The target was ribosomal RNA small subunit methyltransferase D from Caldisalinibacter kiritimatiensis.

Target sequence: MGIEFLSRGAKQCYFVDSSQVSINTIKENLIKTKLNEQATVIKNNVLNVINKLQLNNVEFDYIFMDPPYKKRLEVDTLEKIYESNILRENGTIIVEHDTKTELDEKILGLELVDYRKYGRTSISFYRIGDV

Starting minibinder sequence: NLPTEEELESFLASLKGIAGMIAVLEAIGDPKISKGVKEVKKLHDEVSDNVEELSAEEVKEAIEYILSRLLFFFQQLPSSIRILWLFH

Structure prediction before any mutation:
Amino acid sequence: MGIEFLSRGAKQCYFVDSSQVSINTIKENLIKTKLNEQATVIKNNVLNVINKLQLNNVEFDYIFMDPPYKKRLEVDTLEKIYESNILRENGTIIVEHDTKTELDEKILGLELVDYRKYGRTSISFYRIGDV
Amino acid sequence: NLPTEEELESFLASLKGIAGMIAVLEAIGDPKISKGVKEVKKLHDEVSDNVEELSAEEVKEAIEYILSRLLFFFQQLPSSIRILWLFH
């Protein structure tokens, strides 16, 4: 089932969130930017969606993630992205997280390539490292 | 004039989402938009730093302007670029 919804979209962006409040905010922002026609918005668990994307051999150039409030969930999602092969070899993962959450420089085959602090929020950039 | 608690919560959520959009555009690094992205980033920083001190109308107008500029930048990107946005 999830495979078919992914195959229908010739869309530039996929948005995934398990929270209805967050989905509503995403849709409002898409409407304000007039990107809603180019987007697929999915209310589901992130890890479940990643599994379905893997099954469909869907790959991305850029993956943005804003996991909730706990370091463990950031690492779990990064590991899942890597293991699922949904990031293109030259792609980048952009992680928005609490500055207090220190993410490791290496997570499986992912390597931290940039870090930016914006007060209480930080953004970490990961790429697949070379063997 | 100042935002209510509910308005402030909404504004902070929008500003956080805007930060993510800016970060993605910066990672892409398309030269057609890089100067504009830097200009929007400055405005976003200014609004974020002063969100509790600005009137609700000023914050709302700034957010709408920033989102409008981000729309323009994303529309300039090659259609071959595929982006996945994961929240929660």

All structures and outcomes below were computed predictions, and none was confirmed by experiment.

## Trial 1: A23T + E26Y + F87G

The starting design served as the current lead. Its A23 packed against target I123 and F125, its E26 formed a salt bridge with target R116, and its F87 lay against target D17 and F64. The binder carrying A23T + E26Y + F87G was predicted to bind far less well, and the mutations were dropped.

Binder T23 shifted to target F64, and binder Y26 only grazed target R116 and Y118. Binder G87 kept a backbone hydrogen bond to target V16 but had no side chain to pack. Losing either the ring or the salt bridge could have been costly.

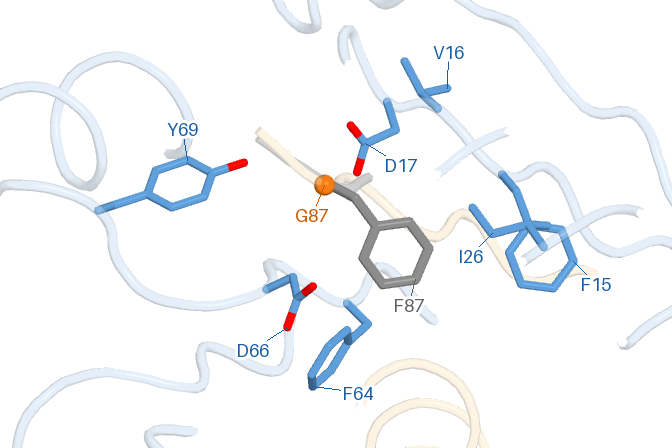
F87G near target V16, D17, F64 and Y69, with the old side chain in gray, the new residue in orange and target residues in blue. Dashes in these pictures mark polar contacts in a single prediction; the description keeps to bonds found in a majority of the models.

## Trial 2: F74K + I81L + I83Q

Binder F74 had no stable target contact, while binder I81 touched target Y62. Binder I83, in the strand, paired its backbone with target Q12 and Y14 and packed against target C13 and Y62. In the prediction, F74K + I81L + I83Q seemed highly unfavorable to binding.

The variant could not be placed reliably on the target. Polar glutamine may have suited the strand's nonpolar neighbors poorly, or lysine may have disturbed the binder's own fold.

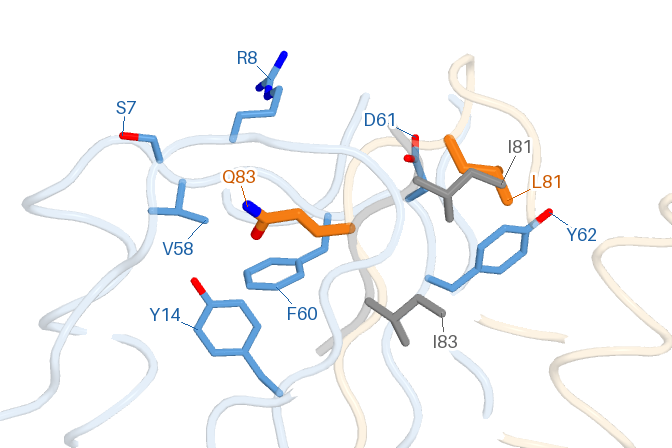
I83Q and I81L, with target Y14, F60, D61 and Y62.

## Trial 3: K16R + I83L + L86Q

Binder K16 formed a salt bridge with target D66, binder I83 touched target C13 and Y62, and binder L86 sat among target V16, V46, I63 and M65. Versus the current lead, K16R + I83L + L86Q was predicted to be much the weaker binder.

Binder R16 added a salt bridge to target E96, and binder L83 preserved the old contacts, but binder Q86 packed only against target V46. An amide in this hydrophobic pocket was the likeliest problem, although it was not tested alone.

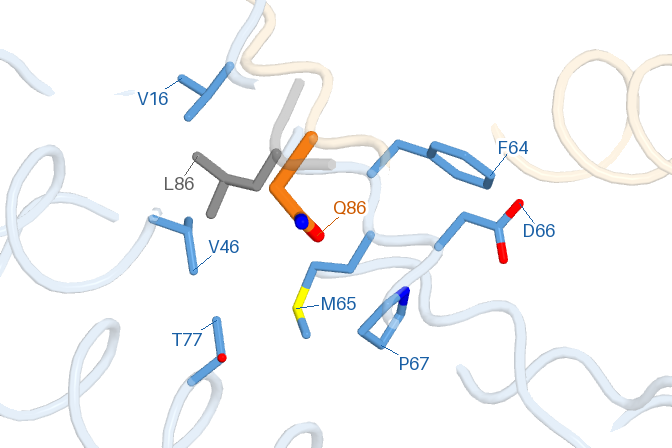
L86Q, with target V16, V46, F64 and M65.

## Trial 4: I81T + R82P + W85F

In the loop before the strand, binder I81 touched target Y62, and binder R82 lay along target Y14, V58 and F60, near the like charge of target R88. Binder W85 packed against target C13, F15 and F64. With I81T + R82P + W85F in place, the current lead was outperformed in predicted binding, and all three mutations were carried forward.

Binder T81 touched target D61 and Y62. Binder P82 packed against target F60, D61 and R88 while preserving the backbone pairing, and binder F85 kept the tryptophan's partners. The first helix also changed contacts: binder E9, A13 and S14 reached target V21, T25 and N29, respectively, while binder K16 left target D66. Relief of charge repulsion, a stiffer loop or the smaller ring could each have helped.

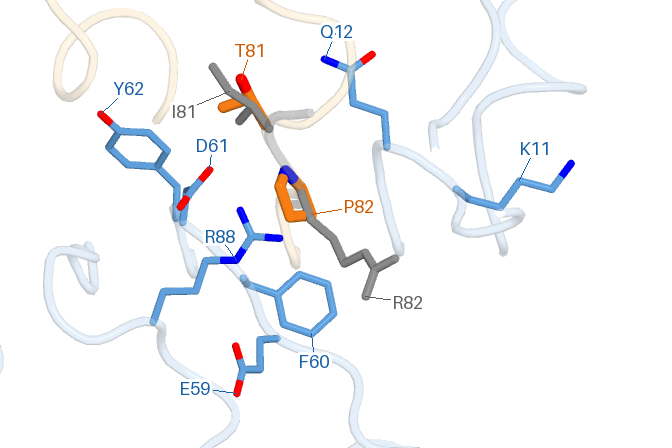
R82P and I81T, with target F60, D61, Y62 and R88.

## Trial 5: L86K

Binder L86 occupied the pocket lined by target V16, V46, I63 and M65. The binder carrying L86K fell far short of the current lead in predicted binding.

Lysine kept the backbone hydrogen bonds to target F64 and D66 but packed only against target V46. A charged group is costly to remove from water, and this pocket probably offered little in return.

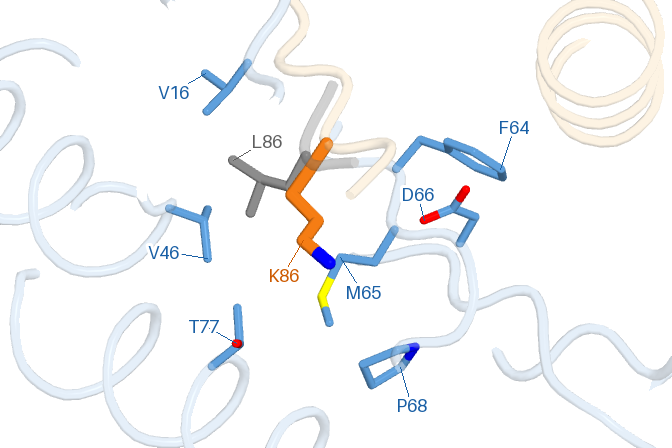
L86K, with target V16, V46, M65 and D66.

## Trial 6: F87Y

Binder F87 rested against target D17, F64 and D66. F87Y, which added a hydroxyl to the ring, appeared unfavorable to binding when modelled in the current lead.

Tyrosine still touched target D17 and F64 but no longer D66, and neighboring binder H88 lost a hydrogen bond to target D66. Making room for the hydroxyl may have nudged the end of the strand.

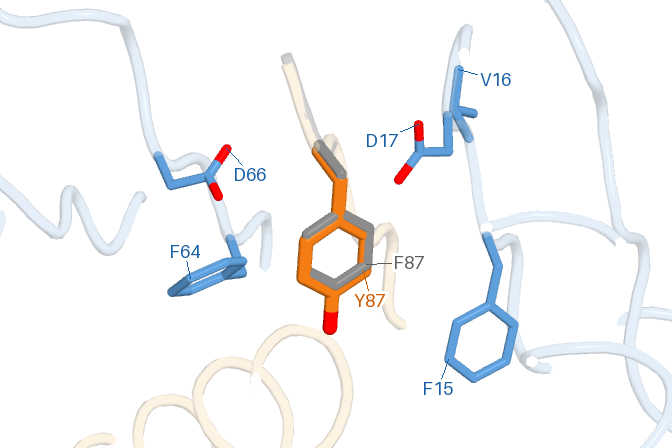
F87Y, with target V16, D17, F64 and D66.

## Trial 7: L67N + P82F + F85L

Binder L67 touched target N29 and T33, binder P82 touched target F60, D61 and R88, and binder F85 touched target C13, F15 and F64. Against the current lead, L67N + P82F + F85L was computed to be a far weaker binder.

Binder N67 made no lasting contact, and binder L85 packed only against target F64, whereas binder F82 still reached target F60 and R88. Thinner packing at binder positions 67 and 85 was a plausible cause, but could not be separated from the loss of proline.

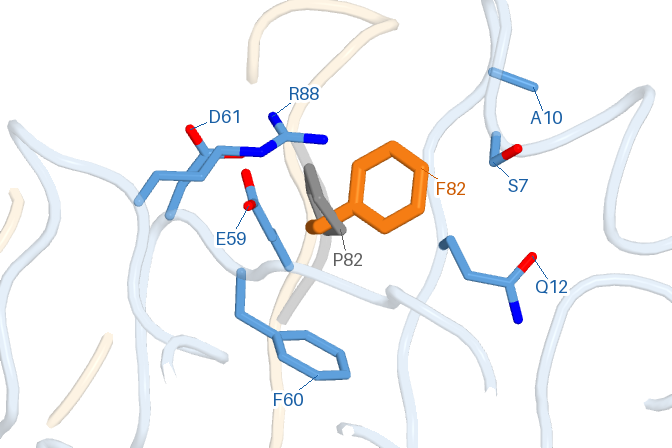
P82F, with target Q12, F60, D61 and R88.

## Trial 8: G20L

Binder G20, in the first helix, only brushed target F64. Once G20L was made, the current lead remained by far the better predicted binder.

No dependable binding arrangement emerged. A glycine with little contact can look like an empty space to fill, but here it probably allowed the helix to approach the target closely.

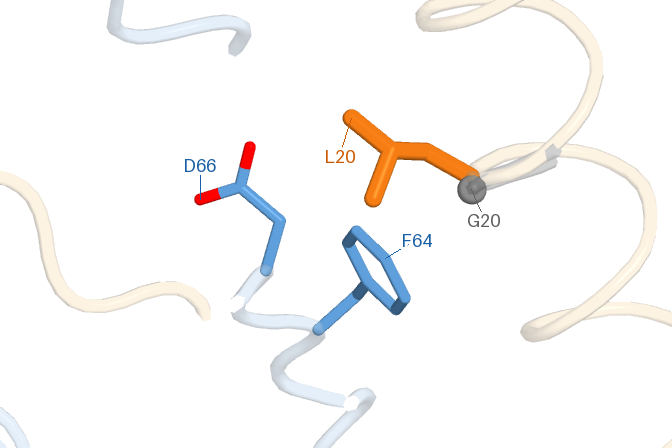
G20L laid onto the earlier design's pose, with target F64 and D66.

## Trial 9: G20Y

G20Y put an aromatic side chain at the same binder position beside target F64. The binder carrying it was predicted to underperform the current lead by a wide margin.

Its placement on the target was also uncertain. That aliphatic and aromatic replacements fared alike suggested a lack of room, though smaller side chains were not tried.

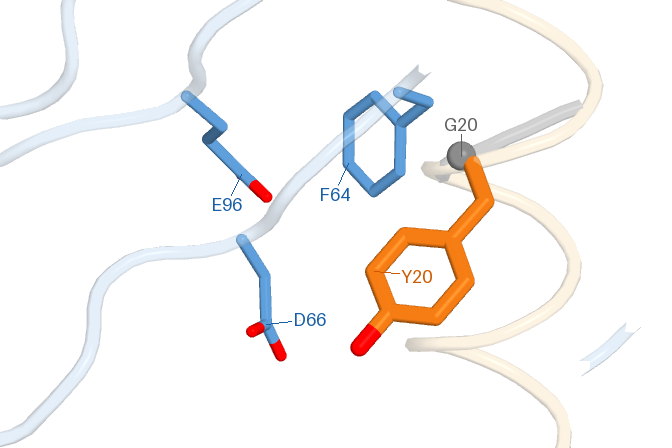
G20Y laid onto the earlier design's pose, with target F64, D66 and E96.

## Trial 10: Q75N

Binder Q75, in the third helix, had no persistent partner on the target. Shortening it through Q75N seemed, by computation, unfavorable to binding.

Asparagine made only glancing contact with target Q38. The contacts did not explain the decline.

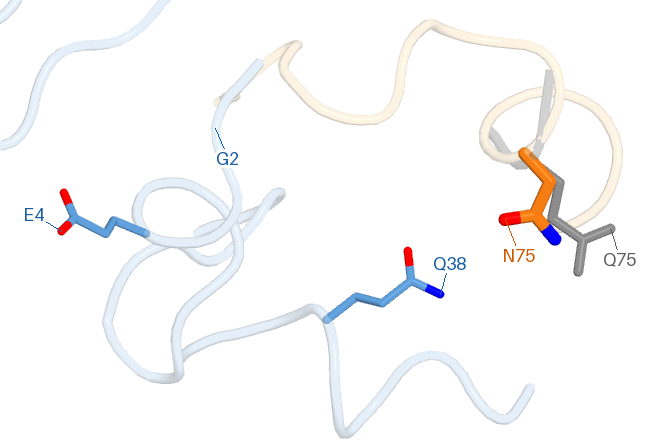
Q75N, with target G2, E4 and Q38.

## Trial 11: F87Q

The ring of binder F87 lay against target D17, F64 and D66. Versus the current lead, the F87Q variant was expected to bind far more weakly.

Glutamine retained the backbone bond to target V16 and the contacts with the aspartates, but lost target F64. Binder K16 also traded target D17 for D66. Tyrosine had kept the contact with target F64 and cost less, which suggested that aromatic packing mattered here.

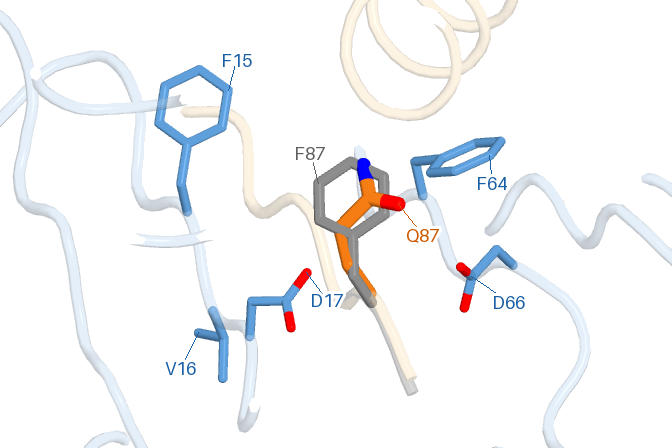
F87Q, with target V16, D17, F64 and D66.

## Trial 12: F85V

Binder F85 sat among target C13, F15 and F64. With F85V introduced, the current lead stayed far ahead in predicted binding.

Valine preserved the backbone pairing and still touched target F15 and F64, but did not reach target C13. Valine generally suits strands, yet, like leucine in trial 7, it probably filled this site less fully than a ring.

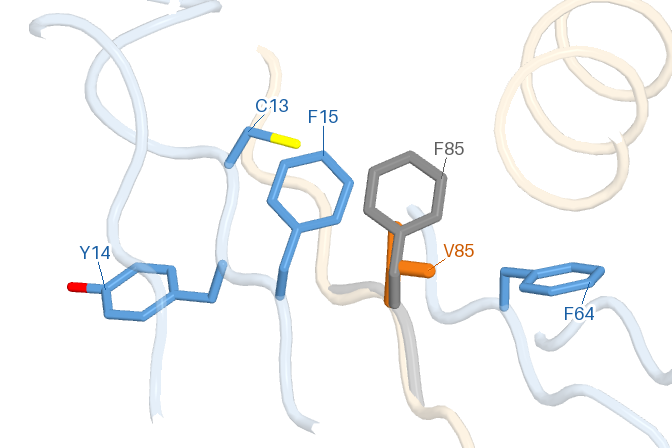
F85V, with target C13, Y14, F15 and F64.

## Trial 13: L86M

Binder L86 packed against target V16, V46, I63 and M65, and L86M kept the position hydrophobic. The binder carrying it underperformed the current lead in modelled binding.

Methionine reached target I50 and I81 but gave up target V16 and I63. The penalty was smaller than for lysine, suggesting that the pocket needed a nonpolar occupant and also preferred leucine's branched shape to a flexible chain.

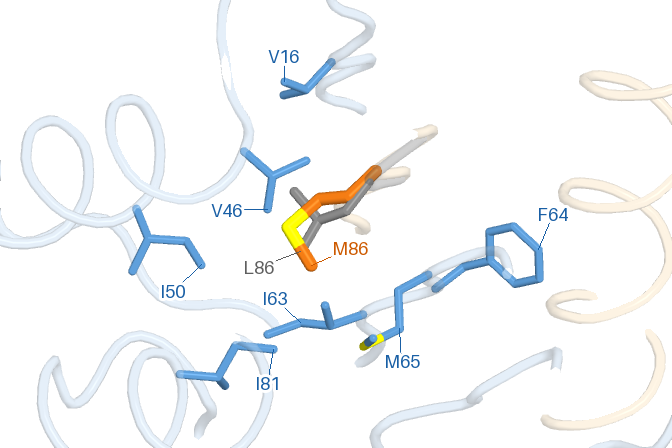
L86M, with target V16, V46, I50, I63, M65 and I81.

## Trial 14: F72R + P82R + F85W

Binder F72 had no regular target contact. Binder P82 touched target F60, D61 and R88, and binder F85 touched target C13, F15 and F64. F72R + P82R + F85W, which restored two starting residues, appeared unfavorable to predicted binding.

Binder R72 found no partner, binder R82 again lay near the positive target R88, and binder W85 added contact with target L6. The first helix lost target V21, T25 and N29 and regained earlier contacts. This supported a role for position 82, position 85 or both in the gain of trial 4, although F72R could also have mattered.

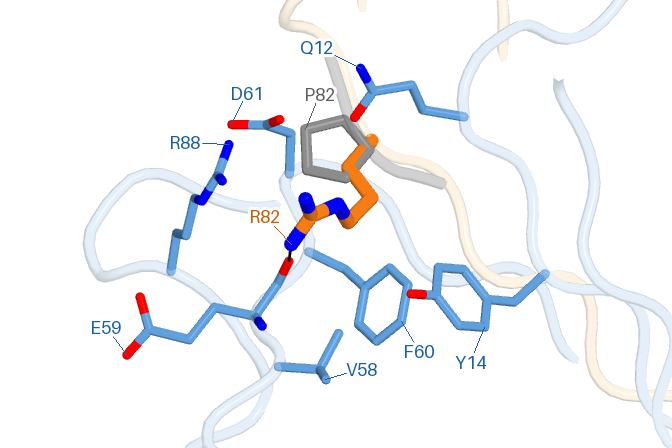
P82R, with target Y14, F60, D61 and R88.

## Trial 15: E64W + P82K + F87K

Binder E64 formed a salt bridge with target K32, binder P82 rested on target F60, D61 and R88, and binder F87 met target D17, F64 and D66. Relative to the current lead, E64W + P82K + F87K was predicted to be a much weaker binder.

Binder W64 had no stable contact, and binder K82 kept the backbone pairing but packed only against target F60. Binder K87 lost target F64 and formed no salt bridge with the nearby aspartates. The resemblance to F87Q pointed to the missing ring as one likely contributor.

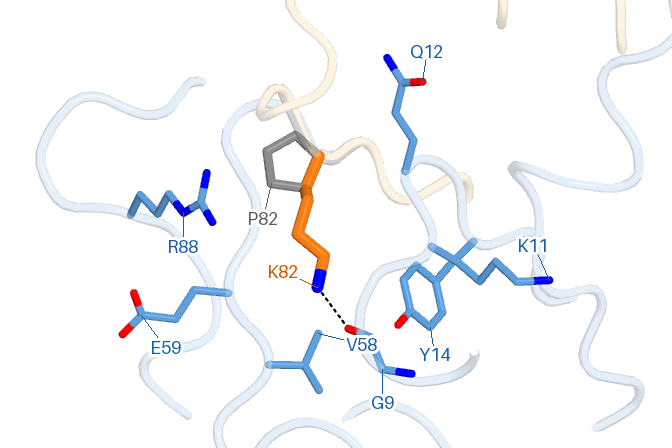
P82K, with target G9, Q12, Y14 and R88.

## Trial 16: L71A

Binder L71, in the third helix, packed against target T33 and L35. With L71A in place, the current lead was surpassed in predicted binding, and the mutation was carried forward.

Alanine touched the same target residues, while binder E64 lost its salt bridge to target K32 and binder L67 lost target T33. The smaller side chain may have let the helix settle with less crowding, but the contacts alone did not account for the gain.

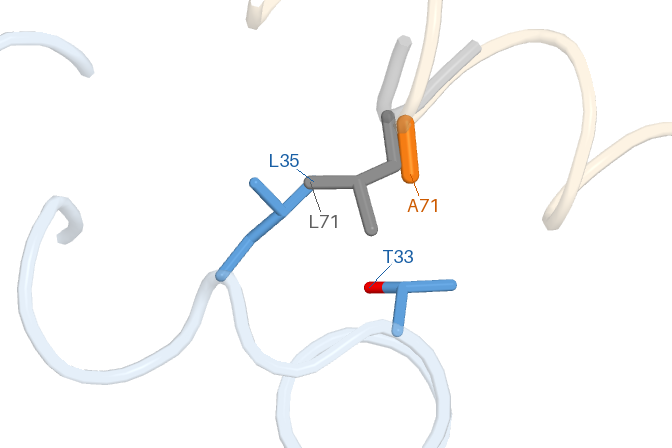
L71A, with target T33 and L35.

## Trial 17: A27V

Binder A27 faced target Y62, I94 and F125. The binder carrying A27V was predicted to bind less well than the current lead.

Valine kept those partners and added target T92, so an extra contact did not mean a better fit. Alanine may already have filled the space, and valine's branching is also less suited to a helix.

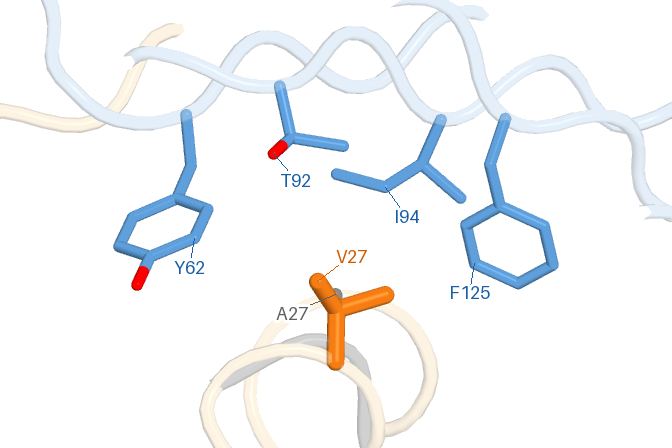
A27V, with target Y62, T92, I94 and F125.

## Trial 18: L86W

In the current lead, binder L86 was surrounded by target V16, V46, I50, I63 and M65. When modelled there, L86W seemed strongly unfavorable to binding.

The prediction gave no trustworthy complex from which to read contacts. Tryptophan was probably too bulky for a pocket that accommodated leucine.

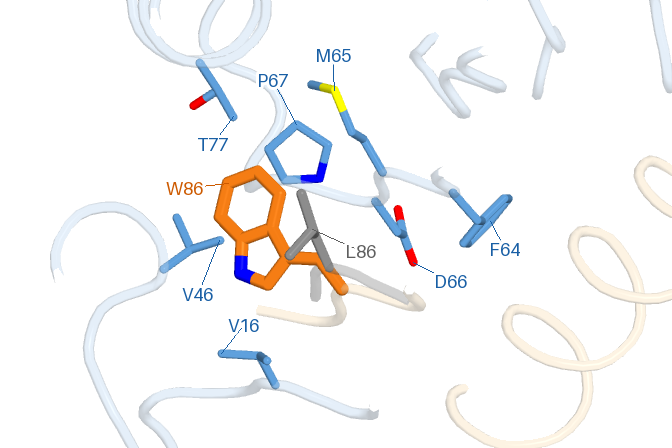
L86W, with target V16, V46, F64 and M65.

## Trial 19: E46K + L67M + F85W

Binder E46 made no consistent target contact, binder L67 touched target N29, and binder F85 packed against target C13, F15 and F64. Versus the current lead, E46K + L67M + F85W was computed to be much the weaker binder.

Binder K46 gained no partner, binder M67 moved to target F5, and binder W85 lost target C13. The first helix again let go of target V21, T25 and N29. Because trial 14 shared both this shift and F85W, the larger ring may have displaced the helix, though no variant isolated it.

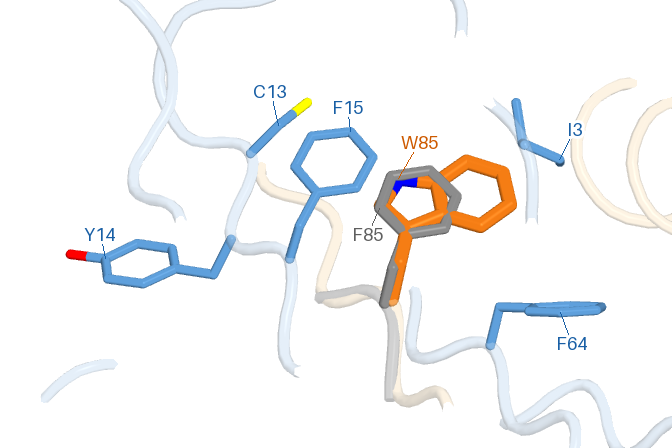
F85W, with target C13, Y14, F15 and F64.

## The final design and the target's preferences

The best design came from trial 16 and carried L71A + I81T + R82P + W85F. It was predicted to bind far better than the starting design, with a confidently modelled interface.

Final sequence: NLPTEEELESFLASLKGIAGMIAVLEAIGDPKISKGVKEVKKLHDEVSDNVEELSAEEVKEAIEYILSRLAFFFQQLPSSTPILFLFH

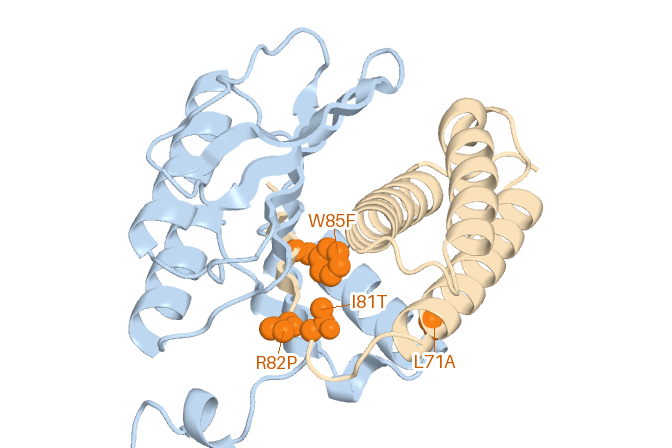
The whole final complex, with the target in pale blue, the binder in pale orange and side chains that differ from the start as orange spheres.

The predictions favored an interface built on binder residues 83 to 87, a strand hydrogen-bonded to target Q12, Y14 and V16 on one side and target Y62, F64 and D66 on the other. Binder I83 and L84 supplied nonpolar packing. Leucine was preferred at position 86, in the pocket around target V46, and phenylalanine at positions 85 and 87, both against target F64. Binder T81 and P82 led into the strand, though they were favored only as a set with F85.

In the binder's helices, the predictions favored small residues facing the target: glycine at 20 beside target F64, alanine at 27 against target Y62, I94 and F125, and alanine at 71 against target T33 and L35. They argued against added bulk at those positions, polar or oversized side chains at 86, loss of the ring at 85 or 87 and, less certainly, a positive charge at 82 near target R88. Intact backbone pairing did not make up for a poorly fitting side chain.